# Side-chain substitutions in a nanobody against a RelE/StbE family toxin

The target was a type II toxin-antitoxin system mRNA interferase toxin of the RelE/StbE family, from Peptoniphilaceae.

Target sequence: MRVIYSEKSLKSLKKLDKPIQKMIIHYMEKVGQLEEPRARGKALSANLRGFWRYRVSNYRIICEIDDDKLIICVVEVDHRKNIYKC

Starting nanobody, numbered sequentially along the chain: EVQLVESGGGLVQPGGSLRLSCAASGFNFDNYNSSWVRQAPGKGLEWVATIMAFLGLTDYVDSVKGRFTISRDNAKKSLYLQMNSLRAEDTAVYYCAAIDSFYYTRNGNFEYRGQGTLVTVSS

Computed backbone of the complex, before any changes:
Amino acid sequence: MRVIYSEKSLKSLKKLDKPIQKMIIHYMEKVGQLEEPRARGKALSANLRGFWRYRVSNYRIICEIDDDKLIICVVEVDHRKNIYKC
Amino acid sequence: EVQLVESGGGLVQPGGSLRLSCAASGFNFDNYNSSWVRQAPGKGLEWVATIMAFLGLTDYVDSVKGRFTISRDNAKKSLYLQMNSLRAEDTAVYYCAAIDSFYYTRNGNFEYRGQGTLVTVSS
């Protein structure tokens, strides 16, 4: 499966330290090479149906899988203190 | 017409240095991730290094880390590989390769690849 980064995801990655950028990119490359990339992710529901979430260290990676493409849509910090502030 | 033209290869002694160049034309070089891949005699292609257009991130195969430095010059539409502390196992044809900046690959189906420049490391 080809790994493609959205403009938004690249901008988010650029804000991270270089070692973290490499970690995320290498992880998603491995996911794209799996026989079943969906097995390593979690399907999202409701308004995000058709999207998949992957976790890499303290980061969440939101992807769309379309045909033979793994599209990295959102990269965000999974900061436990701030996730559920309403 | 898309072209990637490698230069700077040659014969060098172990421990020596070479600098490879790749001149790009016919596509928007600034929007492409650029890589060096190499093929040793009788072997398959091996990814060597990548520099990403947007992130500026550089990455190297473990066997060349600390010895090779990839760089790019968007004004000159050129890619470079500074090779120091060369070893016999670095002997190969070196290819310049490119893929759209939204894609990342190390074992890749690159969009474009040049014809290569031969590097021979021998006593």

All structures and binding changes described here were predicted by computation, and none was measured.

## The loops facing the target's helices

The first variant carried Y104I, in the binder's CDR3 loop, where Tyr104 rested against target Ile25 and Glu29. With this substitution, the predicted association with the target deteriorated. Ile104 still touched Ile25 and reached target Tyr5, but lost Glu29. A short, branched side chain probably covered this stretch of helix less well than an aromatic ring. The starting design remained the current lead.

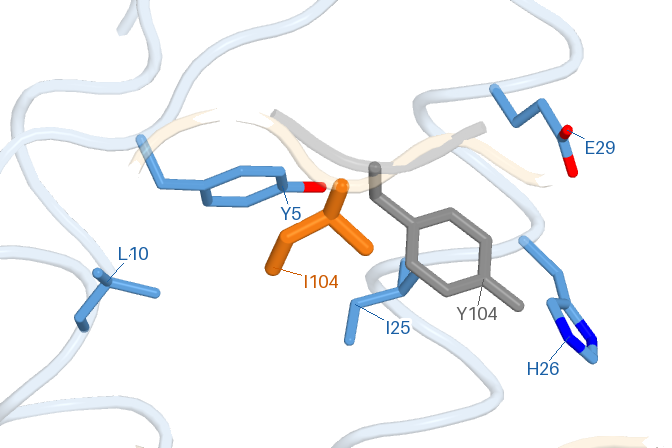
Y104I is shown near target Tyr5, Leu10, Ile25, His26 and Glu29, with the old side chain in gray, the new one in orange and the target's residues in blue. Dashes in these pictures mark polar contacts in a single prediction; a bond that most other predictions lack is treated as absent in the text.

In CDR2, L57G replaced a leucine that lay against target Lys18 and Lys22. The substitution severely compromised predicted affinity, and the variant could not be placed reliably on the target. Lysine has a long hydrocarbon stem that makes a good partner for leucine, so glycine probably gave up useful packing and may also have loosened the loop.

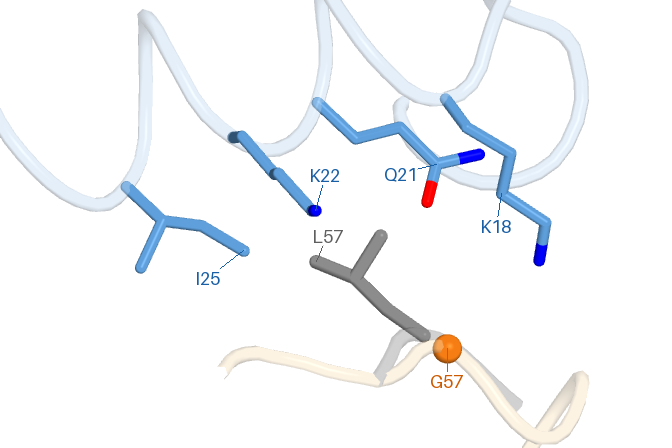
L57G is overlaid on the earlier design's pose, beside target Lys18, Gln21, Lys22 and Ile25.

T105N altered a CDR3 threonine that only grazed target Glu29. The computed verdict was that it destabilized binding, and no dependable bound arrangement emerged. So faint a contact did not explain the loss, although threonine's branched side chain may have helped to shape the loop.

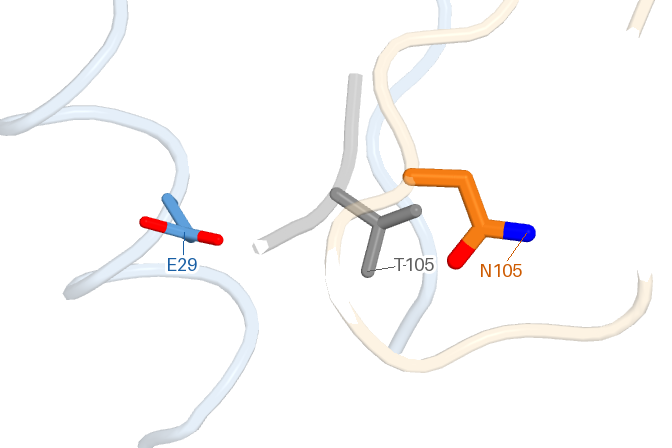
T105N is shown with target Glu29.

F54G changed the CDR2 phenylalanine that sat against Leu10, Lys11 and Lys14 on a target helix. With glycine there, the modelled association weakened sharply, and the binder's position became uncertain. The ring had probably covered a nonpolar patch formed by the leucine and the lysine stems, which glycine had no side chain to reach.

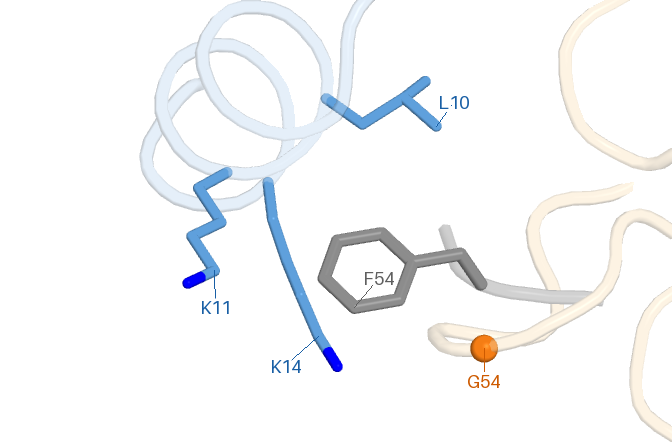
F54G is superimposed on the earlier design's pose, with target Leu10, Lys11 and Lys14.

T58N exchanged a CDR2 threonine that made a backbone hydrogen bond to target Lys22. This substitution left predicted affinity about the same and was not carried forward. Asn58 made the same bond, as would be expected of an interaction that relied on the binder's main chain.

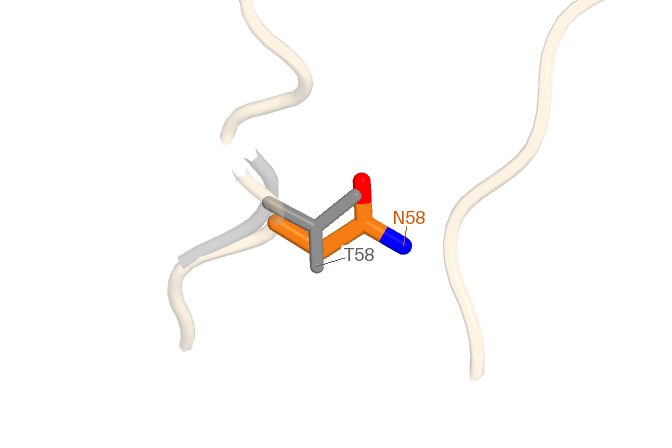
T58N is shown with no target residue near enough to be drawn.

R106W replaced a CDR3 arginine that engaged target Glu29 through packing, a backbone hydrogen bond and a salt bridge. The change was predicted to be strongly destabilizing for binding, and it yielded no trustworthy model of the complex. Tryptophan could not supply a positive charge to pair with the glutamate, and its rigid bulk may have been hard to accommodate.

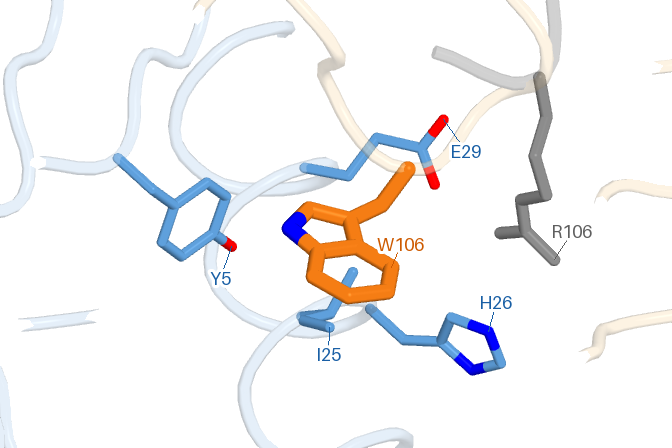
R106W is laid onto the earlier design's pose, near target Tyr5, Ile25, His26 and Glu29.

## CDR3, from target Tyr5 to Glu29

S101K, also made in the starting design, changed a binder serine that just brushed target Leu10. With S101K, the predicted association improved, and this variant became the current lead. Lys101 likewise made only glancing contact with Leu10, while binder Tyr104 lost its packing against target Glu29. These contacts did not account for the gain, though the added positive charge might have acted over a longer range.

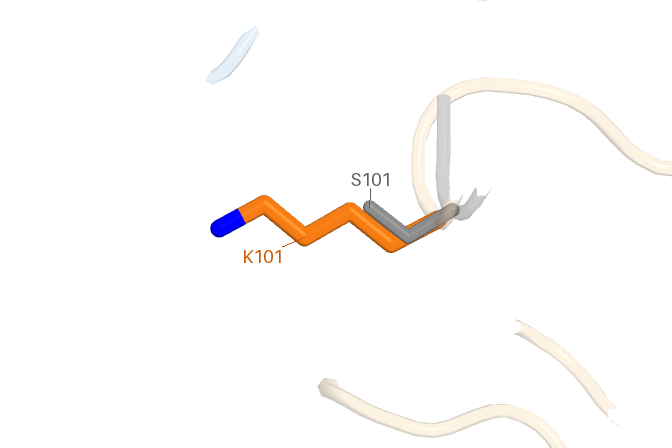
S101K is shown with no target residue close enough to appear.

In this lead, binder Arg106 lay against target His26 and Glu29, keeping its salt bridge and backbone hydrogen bond to the latter. The next substitution, R106L, reduced predicted affinity. Leu106 retained only the packing against Glu29. Leucine could imitate part of arginine's hydrocarbon stem, but that was apparently no replacement for its reach and charged tip.

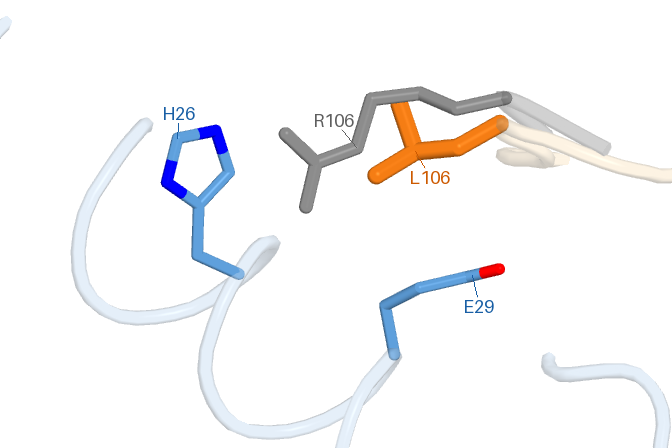
R106L is shown beside target His26 and Glu29.

R106N put a small polar residue in place of the same arginine, the partner of target His26 and Glu29. The prediction classed it as destabilizing for binding. Asn106 scarcely reached Glu29. Elsewhere, binder Lys101 gained a salt bridge to target Glu7 and binder Tyr104 regained Glu29, without making up the difference. Aromatic, aliphatic and neutral polar replacements had now all fared worse, suggesting that position 106 needed a long, positively charged side chain.

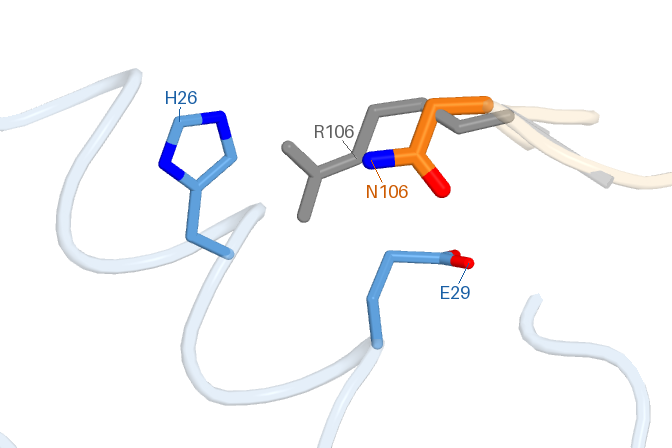
R106N is shown beside target His26 and Glu29.

F102H altered a CDR3 phenylalanine that contacted target Ser6, Glu7 and Leu10, and whose main chain was hydrogen bonded to that of Tyr5 in a target strand. With histidine there, the modelled association strengthened, and the variant, carrying both S101K and F102H, became the current lead.

His102 preserved the main-chain bond, nestled against Tyr5, Ser6 and Leu10, and formed a hydrogen bond to Glu7. Binder Lys101 also gained a salt bridge to Glu7, while binder Arg106 lost its backbone hydrogen bond to target Glu29. Histidine probably suited this site because it kept a flat ring while offering polar nitrogens to an acidic neighbor.

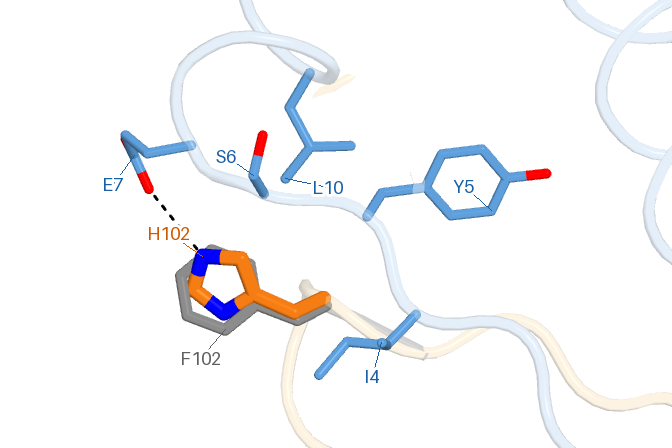
F102H is shown among target Ile4, Tyr5, Ser6, Glu7 and Leu10.

## The helical surface from target Lys18 to Glu29

L57W changed the CDR2 leucine that, in the current lead, touched target Lys18, Gln21 and Lys22. The substitution boosted predicted affinity and was carried forward with S101K and F102H. Trp57 kept those contacts, extended to target Ile25 and formed a hydrogen bond to Gln21. Its broad indole ring probably covered more of the helix, with the ring nitrogen available as a hydrogen bond donor.

The surrounding contacts shifted too. Binder Tyr104 settled against target His26, and binder Arg106 recovered its backbone bond to target Glu29. Meanwhile, binder Met52 lost contact with target Ile25, and binder Leu55 lost its backbone bond to target Lys18.

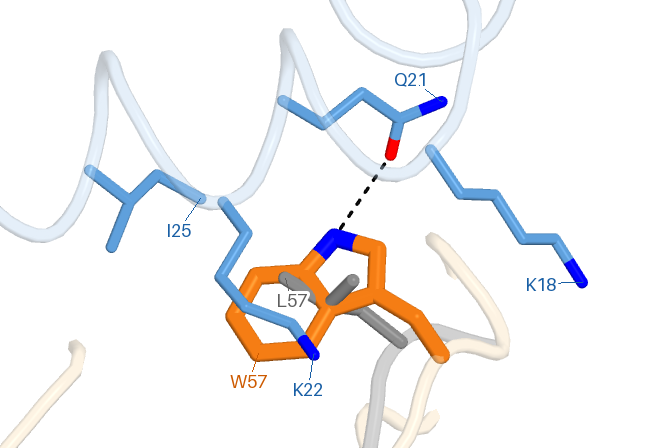
L57W is shown with target Lys18, Gln21, Lys22 and Ile25.

T105Y introduced an aromatic ring where binder Thr105 still only skimmed target Glu29. The computed result was a large destabilization of binding. Tyr105 made a hydrogen bond to target His26, and binder Asn107 made another to Glu29, but binder Arg106 lost its His26 contact along with its backbone bond and salt bridge to Glu29. The new bonds apparently came at the expense of more valuable ones. Together with T105N, this suggested that threonine mattered by keeping its neighbors in position.

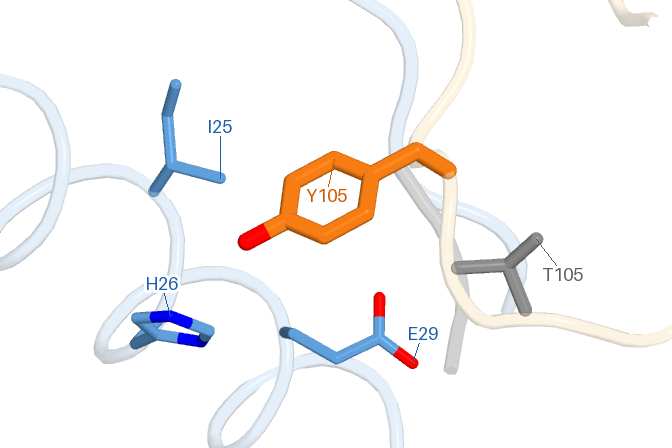
T105Y is shown near target Ile25, His26 and Glu29.

## The ring side chains of CDR3

H102R replaced the binder histidine that now lay against target Ile4, Tyr5 and Leu10, with hydrogen bonds to Glu7 and the Tyr5 main chain. With H102R, the predicted association held about level, and the lead kept histidine. Arg102 preserved the main-chain bond and the packing against Ile4 and Tyr5, but lost the Leu10 contact and the Glu7 bond. Its positive charge near Glu7 may have compensated, although no salt bridge appeared.

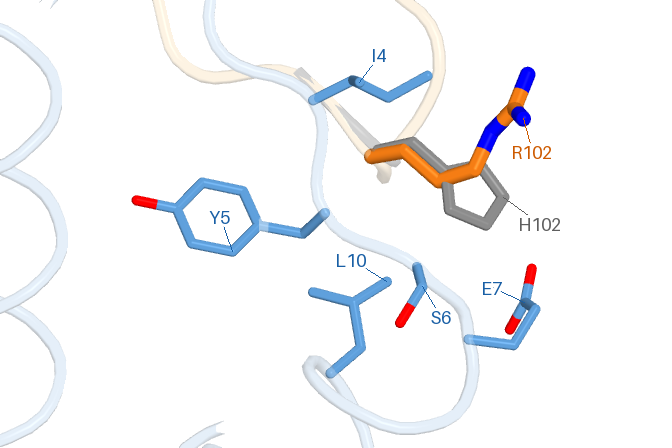
H102R is shown among target Ile4, Tyr5, Ser6, Glu7 and Leu10.

Y104F removed the hydroxyl from binder Tyr104, which contacted target Ile25, His26 and Glu29 and was hydrogen bonded to His26. The substitution spared predicted affinity, and the lead stayed as it was. Phe104 lost the hydrogen bond but kept all the packing. Set beside the earlier loss with isoleucine, this implied that the ring mattered more than the hydroxyl.

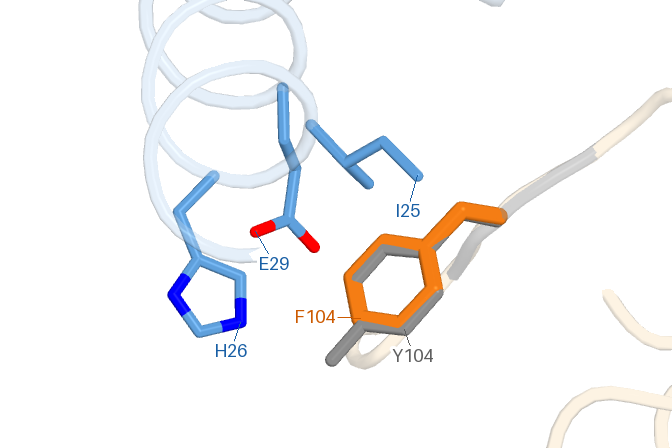
Y104F is shown with target Ile25, His26 and Glu29.

H102L placed an aliphatic side chain where binder His102 touched target Ile4, Tyr5 and Leu10 and bonded to Glu7. It was predicted to destabilize binding. Leu102 kept the Ile4 and Tyr5 packing and the main-chain bond, just as arginine had, so contacts alone did not separate their outcomes. Since histidine had outperformed both phenylalanine and leucine, and arginine had matched it, a polar or basic group was probably preferred beside Glu7.

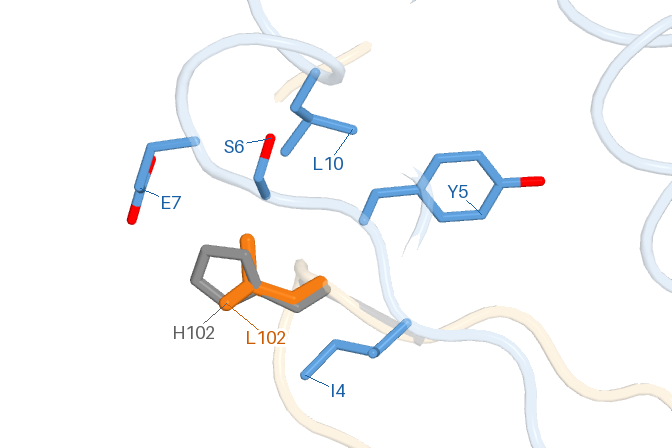
H102L is shown among target Ile4, Tyr5, Ser6, Glu7 and Leu10.

## CDR2 beside target Lys18 and Lys22

T58Q lengthened the side chain at binder Thr58, which still made its backbone hydrogen bond to target Lys22. With glutamine, the modelled association was essentially unchanged, and the lead retained threonine. Gln58 kept the bond, as asparagine had, again suggesting that the side chain contributed little here.

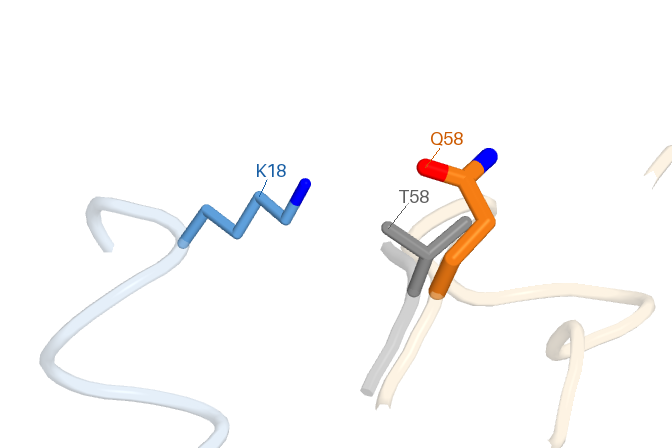
T58Q is shown with target Lys18.

W57Q exchanged the binder tryptophan that spanned target Lys18, Gln21, Lys22 and Ile25 and was hydrogen bonded to Gln21. The substitution greatly compromised predicted affinity, leaving no well-defined binding position. Glutamine could donate a hydrogen bond but lacked a broad nonpolar face. The whole pattern at position 57, with tryptophan ahead of leucine and large losses for glycine and glutamine, pointed to hydrophobic coverage as the likely requirement.

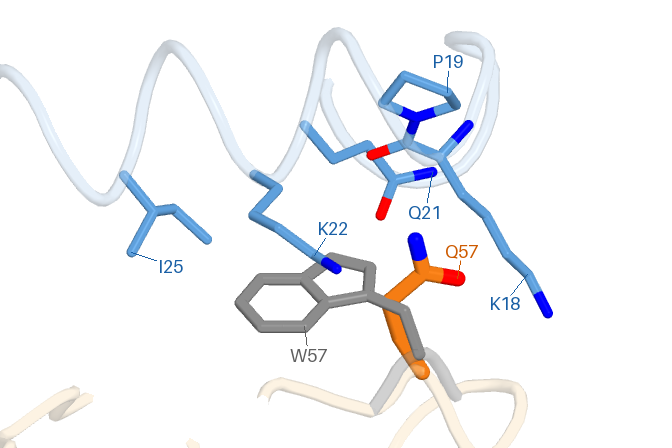
W57Q is overlaid on the earlier design's pose, near target Lys18, Pro19, Gln21, Lys22 and Ile25.

## The interface as a whole

The best design combined L57W, S101K and F102H. It was predicted to bind far better than the starting nanobody, and its interface was modelled with confidence.

Final sequence: EVQLVESGGGLVQPGGSLRLSCAASGFNFDNYNSSWVRQAPGKGLEWVATIMAFLGWTDYVDSVKGRFTISRDNAKKSLYLQMNSLRAEDTAVYYCAAIDKHYYTRNGNFEYRGQGTLVTVSS

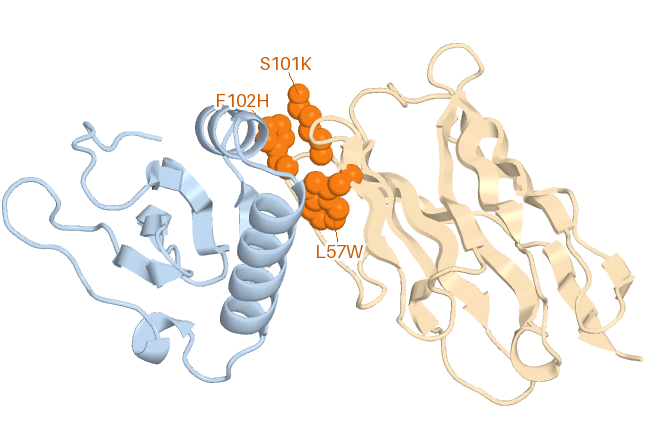
The whole final complex is shown with the target in pale blue, the binder in pale orange and the side chains changed by L57W, S101K and F102H as orange spheres.

In CDR2, the predictions favored large hydrophobic side chains against the target's helices: Phe54 over target Leu10, Lys11 and Lys14, and Trp57 over target Lys18, Gln21, Lys22 and Ile25. Position 58 bonded through its backbone and accepted threonine, asparagine or glutamine. Binder Leu55, Asp59 and Tyr103 also contacted the target, but their preferences went untested.

In CDR3, the predictions favored polar or positively charged partners for the target's glutamates. Lys101 and His102 engaged target Glu7 in the final model, with arginine a comparable choice at 102, while Arg106 paired with target Glu29. Position 104 did best with an aromatic ring, either tyrosine or phenylalanine, against target Ile25, His26 and Glu29.

The choices to avoid, according to the predictions, were glycine at 54, glycine or glutamine at 57, a purely nonpolar side chain at 102, isoleucine at 104 and an uncharged residue at 106. Thr105 was also best left alone, since both replacements weakened predicted binding even though the threonine itself hardly met the target.